Editing a minibinder against a UPF0033 domain protein

The target, a UPF0033 domain-containing protein from Ostreibacterium oceani: MPHAAETQTEPHCEPLCDGQATPFADETITEIVDARGLICPLPVLKTRLALSTMQSGQCVQVMATDATSQDDMPVFAELTGHTLRKKTTLHENGQAVFVYLFEAK

The starting binder, 66 residues long: SEVEEEMVELIREFFERMRRNPEKLSKAIINFMRRLIRYFFENPPSEETIRLMIENVRDVIAILDQ

Computed backbone of the complex, before any changes:
Amino acid sequence: MPHAAETQTEPHCEPLCDGQATPFADETITEIVDARGLICPLPVLKTRLALSTMQSGQCVQVMATDATSQDDMPVFAELTGHTLRKKTTLHENGQAVFVYLFEAK
Amino acid sequence: SEVEEEMVELIREFFERMRRNPEKLSKAIINFMRRLIRYFFENPPSEETIRLMIENVRDVIAILDQ
Repeated sequence: MPHAAETQTEPHCEPLCDGQATPFADETITEIVDARGLICPLPVLKTRLALSTMQSGQCVQVMATDATSQDDMPVFAELTGHTLRKKTTLHENGQAVFVYLFEAK
Repeated sequence: SEVEEEMVELIREFFERMRRNPEKLSKAIINFMRRLIRYFFENPPSEETIRLMIENVRDVIAILDQ
């Protein structure tokens, strides 16, 4: 049983999300890279590190808040041959979170 | 360190090649490289981080050498 949270805020029908935000529900994700709060080039470097341990065809989900990641992630895919399969933007507490799905080459 | 010296040498090679054939790189790649190089000098990175940076710089140099 999860901790009974003493709430000052309404849960608003949000299910308990134990840190898994997965906008790509139809994809099999091998690893999640949390790069929120990190600035360029760190989101790309963490993505490269995760992909370096993966087999061809496996996918990683990457989360970033630095807006320059929107330019950098396509560059990284182009440079390495990994596939940027999907991209979406979520909002957490009024802050944009850019979410990327990479498939290992 | 060895990895720091390798990174400095690769940065030098990148600029030499860029000066000769700047049209081979998109603006997006050039902007990424500028931010990466700035981060390297302003934020003493770990050896692991430098190795990842080196991999990215080598990929860009390979485009310039095509």

The target's site combines a loop (I39, C40, P41) with two helical stretches. One presents L42, V44, L45, R48 and L49, and the other T68, D71, D72, V75, F76, E78, L79 and T80. The binder meets this mixture of nonpolar and charged side chains with its second and third helices.

Nothing here is measured in a lab: all structures and outcomes are computed predictions. Each round edits the working design, the best so far, which is initially the starting binder.

1. N56, in binder helix 3, rests against target R48. Were the binder to carry N56Y, how would it fare relative to the working design? Prediction: Likely far worse. No reliable bound arrangement emerges, so the tyrosine's contacts are unknown. Its ring may be too bulky for the space asparagine occupies. N56 stays.

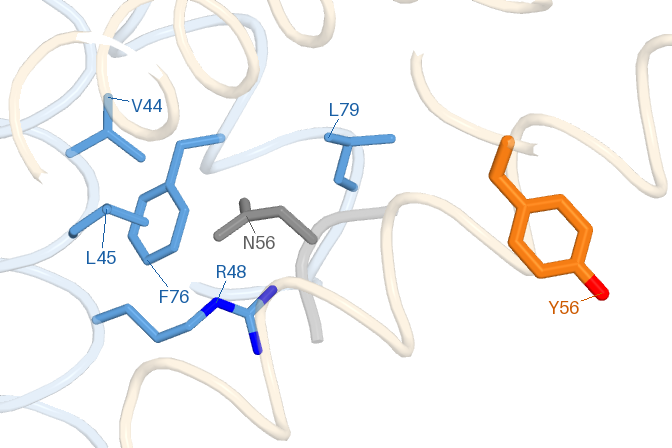
N56Y overlaid on the working design's pose near target V44, L45, R48, F76 and L79, with the old side chain gray, the new one orange and target residues blue. Each close-up shows one of several predicted models, with close polar atoms joined by dashes; only those that persist from model to model count as bonds in the text.

2. Y39, in binder helix 2, lies against target P41 and L42. Does the Y39F variant bind less well than the working design? Prediction: Yes, much less well. The variant cannot be placed on the target with confidence. Phenylalanine lacks only the hydroxyl, which suggests that this group matters, although the starting contacts do not show why. The edit is dropped.

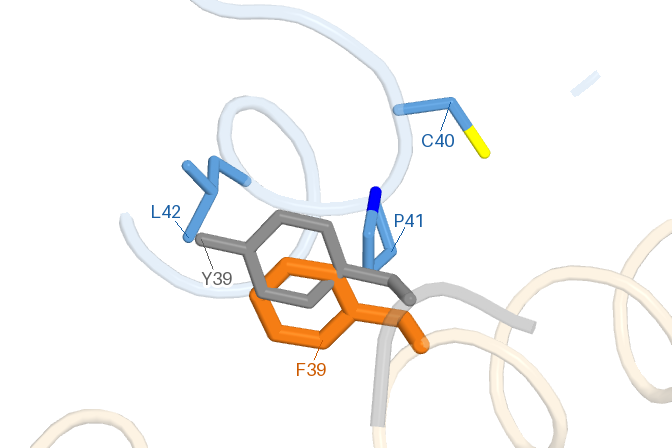
Y39F beside target C40, P41 and L42.

3. Y39R puts a flexible, positive side chain where the binder's ring meets target P41 and L42. Could it give the target a stronger partner than the working design? Prediction: No, a far weaker one. Its position on the target is uncertain. Arginine is probably a poor substitute for an aromatic face against proline and leucine. Y39 remains.

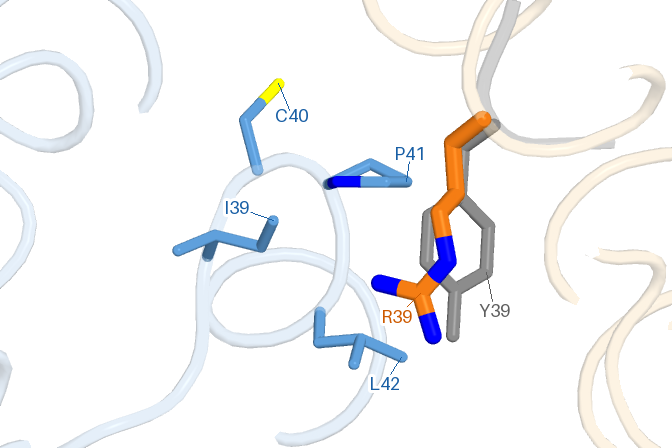
Y39R with target I39, C40, P41 and L42.

4. I29, in binder helix 2, touches target V75. Does I29Q compromise binding relative to the working design? Prediction: Yes, severely. The modelled complex is too uncertain to read contacts from. A polar amide likely cannot replace the hydrophobic contact between isoleucine and valine, and I29 is retained.

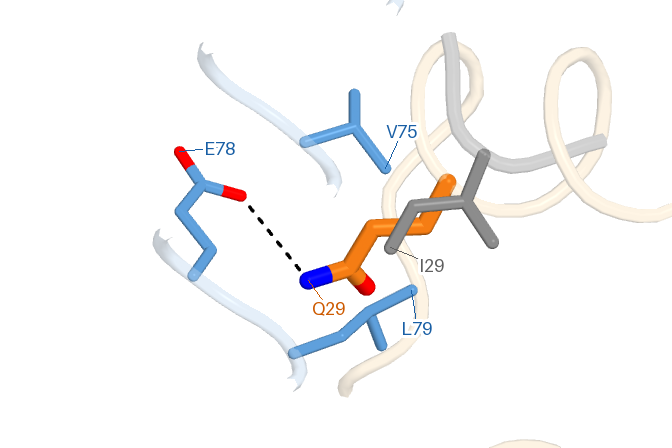
I29Q near target V75, E78 and L79.

5. Y39E exchanges the binder's ring on target P41 and L42 for an acid. Is binding diminished in this variant? Prediction: Yes, greatly diminished. No dependable binding mode is found. Glutamate offers neither the ring nor its hydroxyl, and a charge is probably costly against this nonpolar patch. The working design is unchanged.

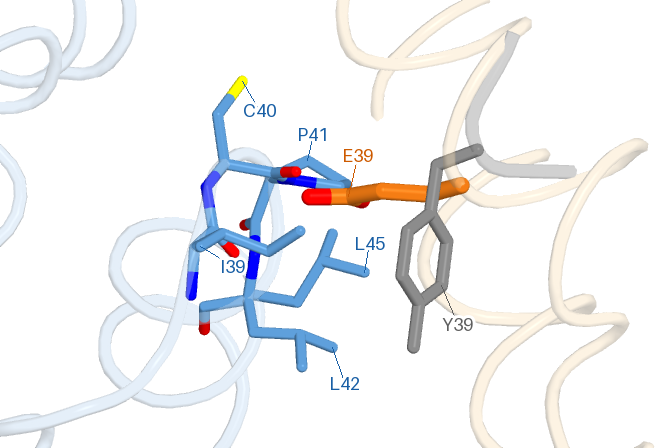
Y39E overlaid on the working design's pose, with target I39, C40, P41, L42 and L45.

6. I63, in binder helix 3, only grazes target L79. With I63R, how would the binder fare against the working design? Prediction: Likely far better. R63 lies against target E78 and forms a salt bridge with it. The longer, positive side chain appears to reach an acid that isoleucine left unused. I63R enters the working design.

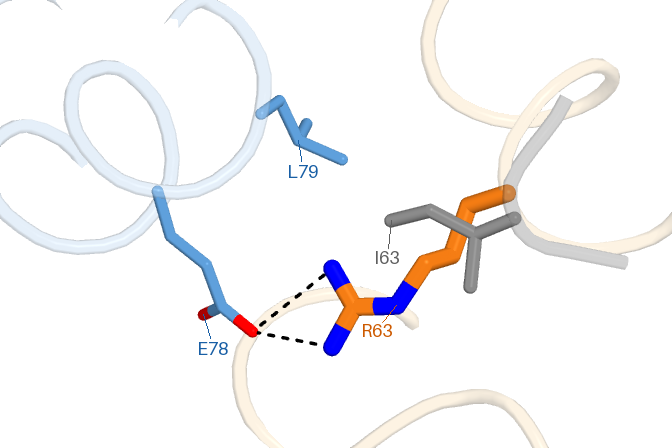
I63R beside target E78 and L79.

7. E48, in binder helix 3, makes only glancing contact with target L49. Does the E48Q variant bind less well than the working design? Prediction: Yes, far less well. The variant has no trustworthy placement on the target. The edit removes a negative charge while keeping nearly the same shape, but so faint a contact does not explain the result. E48 stays.

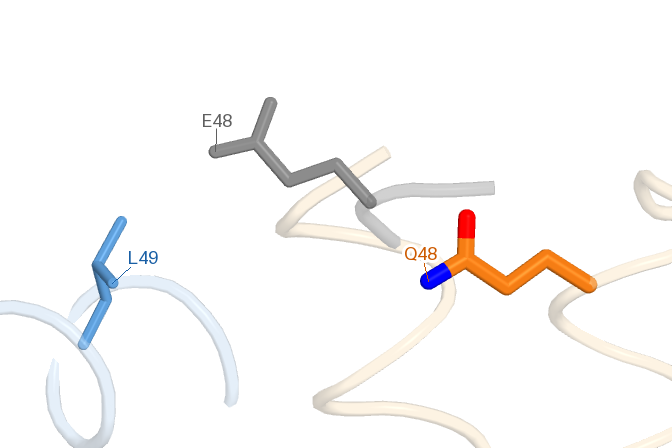
E48Q overlaid on the working design's pose, near target L49.

8. L36, in binder helix 2, sits against target P41. Would L36Q give the target a stronger partner than the working design? Prediction: Yes, a stronger one. Q36 still touches P41, while its neighbors shift. Binder F32 leaves target C40 and P41 and gains L79, and binder R35 leaves C40 and packs against D72. The benefit may come from this reseating of helix 2, since glutamine itself finds no new partner. L36Q is carried forward alongside I63R.

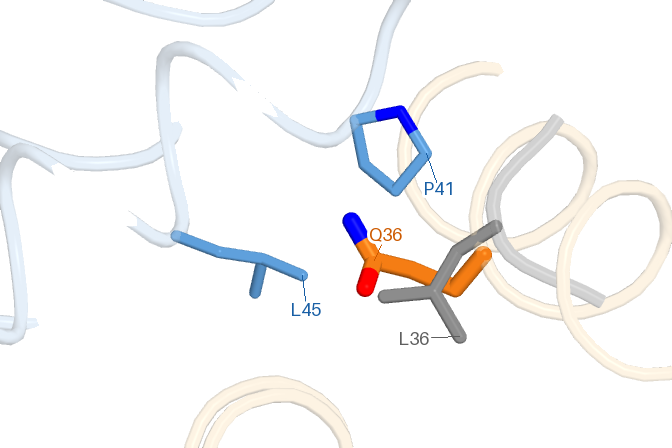
L36Q with target P41 and L45.

9. E9, in binder helix 1, has no lasting contact with the target. Does E9R compromise binding relative to the working design? Prediction: No, it roughly matches it. R9 makes no lasting contact either, so the charge reversal is probably too remote to matter. The working design keeps E9.

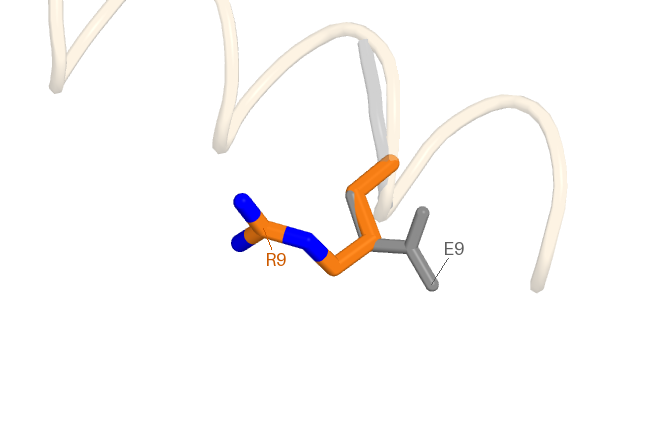
E9R, with no target residue close enough to be drawn.

10. R35, in binder helix 2, touches target T68 and D72 and forms a salt bridge with the latter. Is binding diminished in the R35D variant? Prediction: Yes, sharply diminished. D35 touches target C40 and brings its negative charge close to D72. Binder I29 loses target V75, while binder N56 gains packing against R48. Trading an attraction for a repulsion is the likely cause, and R35 is kept.

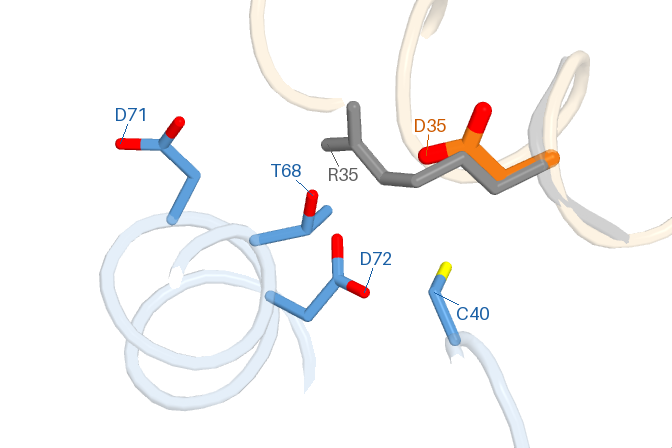
R35D among target C40, T68, D71 and D72.

11. In the working design, binder Y39 now covers target I39, P41 and L42. Were it to carry Y39V, how would it fare? Prediction: Likely far worse. V39 reaches only target C40 and P41, and the interface shifts around it. Binder I29 moves from V75 to L79, F32 loses V44, and Q36 loses P41, which M53 picks up. Valine seems too short to span the patch. Taken with the earlier substitutions, this suggests that the position needs both ring and hydroxyl, so tyrosine stays.

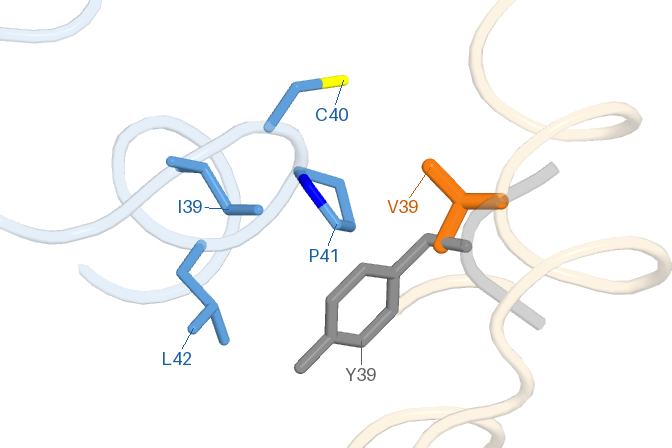
Y39V beside target I39, C40, P41 and L42.

12. L52, in binder helix 3, nestles against target L45, R48 and L49. Does the L52M variant bind less well than the working design? Prediction: Yes, much less well. M52 holds on to both leucines but loses R48. Both side chains are hydrophobic, so leucine's branched shape probably fits better than the flexible, unbranched methionine. The edit is set aside.

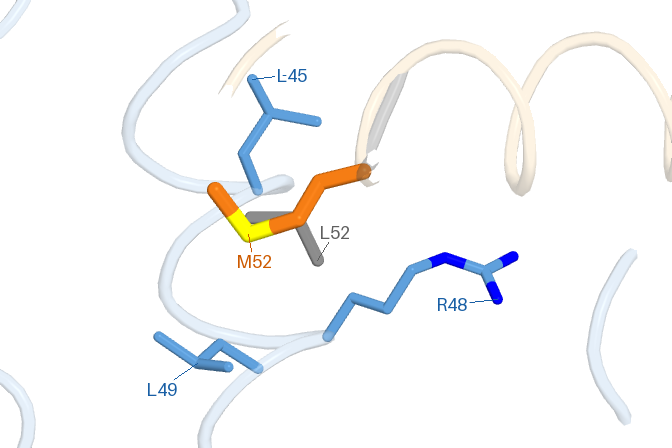
L52M with target L45, R48 and L49.

13. M53, in binder helix 3, leans on target L45. Could M53E give the target a stronger partner than the working design? Prediction: No, a far weaker one. No convincing complex emerges. Pressing a carboxylate against leucine would likely strip it of water with no opposite charge to compensate. M53 remains.

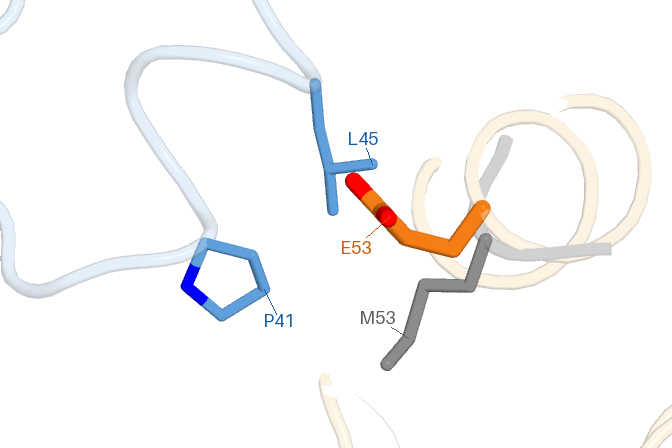
M53E overlaid on the working design's pose, near target P41 and L45.

14. Binder N56 now forms a hydrogen bond with target R48. Does N56Q, which lengthens the side chain by one carbon, compromise binding? Prediction: Yes, heavily. Q56 lies against target L45 and R48 without that bond. Binder L52 loses R48, and binder R35 trades its packing against D72 for C40. As with tyrosine, the larger side chain seems not to suit a place where the short amide fits. N56 is retained.

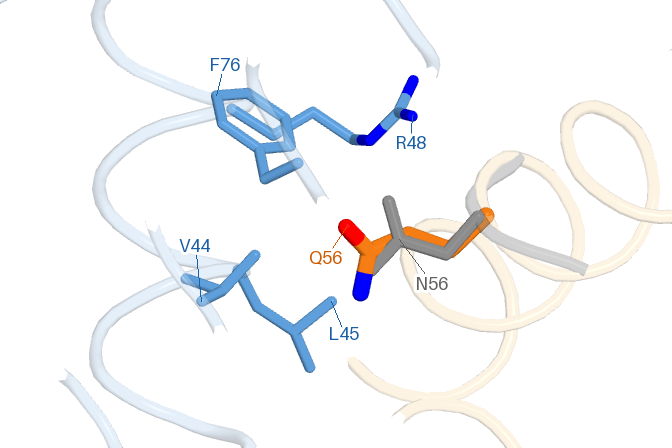
N56Q among target V44, L45, R48 and F76.

15. E55, in binder helix 3, lies along target R48 and forms a salt bridge with it. Is binding diminished in the E55F variant? Prediction: Yes, diminished. F55 still touches R48, but the salt bridge is gone and binder L52 loses its contact with that arginine. An aromatic ring can stack on arginine, yet here it apparently does not make up for the lost charge pair. E55 stays.

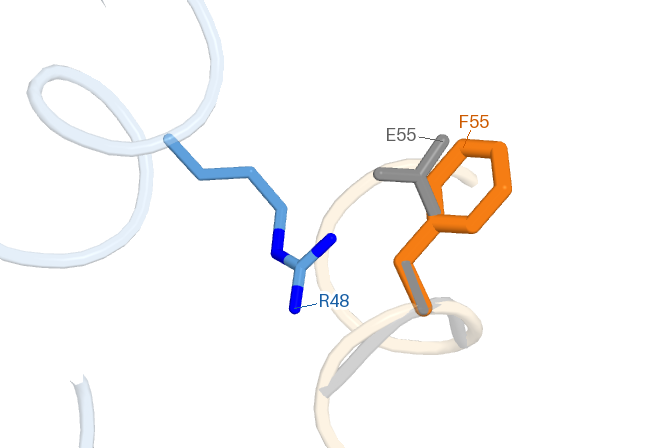
E55F beside target R48.

16. F32, in binder helix 2, contacts target V44, D72, V75 and L79. With F32I, how would the binder fare relative to the working design? Prediction: Likely far worse. I32 touches only D72, and binder R35 shifts its packing from D72 to C40. The smaller side chain probably cannot bridge the target's two helical stretches as the ring does. The edit is dropped.

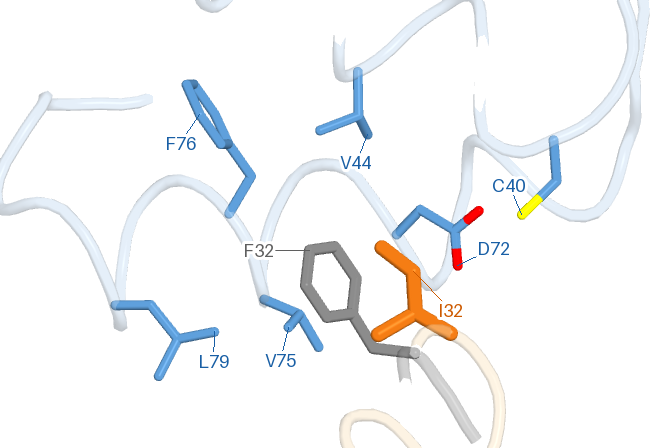
F32I among target C40, V44, D72, V75, F76 and L79.

The best design overall carries L36Q+I63R. It is predicted to bind far better than the starting binder, with a confidently modelled interface.

Its sequence: SEVEEEMVELIREFFERMRRNPEKLSKAIINFMRRQIRYFFENPPSEETIRLMIENVRDVIARLDQ

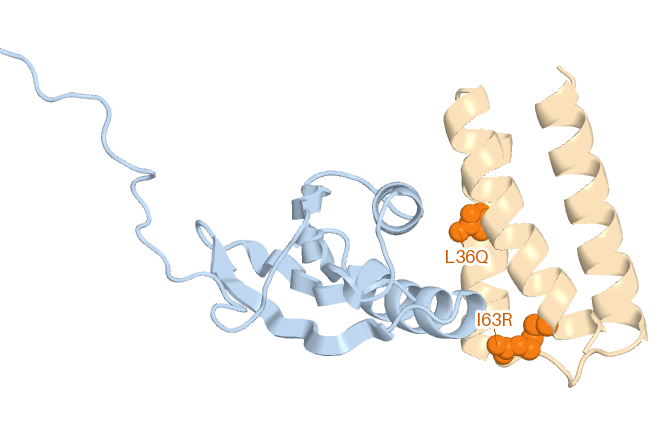
The whole final complex, with the target pale blue, the binder pale orange and the side chains that differ from the start as orange spheres.

What does this target want from a binder? The predictions favor closely fitted side chains on its nonpolar patches. In binder helix 2, that means I29 on target V75, the F32 ring across V44, V75 and L79, and tyrosine at 39 over I39, P41 and L42. Glutamine is preferred to leucine at 36, beside target P41. In helix 3, L52 and M53 cover target L45, while V60, never varied, touches L79.

They also favor complementary charges. Binder R35 and R63 pair with target D72 and E78. Target R48 takes salt bridges from binder E55 and the untested D59, plus a hydrogen bond from N56. Binder E48 is worth keeping too, though its role is unexplained.

The predictions argue against polar or charged replacements at binder positions 29 and 53, an acid facing target D72, a larger residue at 56 and a smaller one at 32. Even mild-looking edits such as Y39F, E48Q, L52M and N56Q carry a large predicted cost.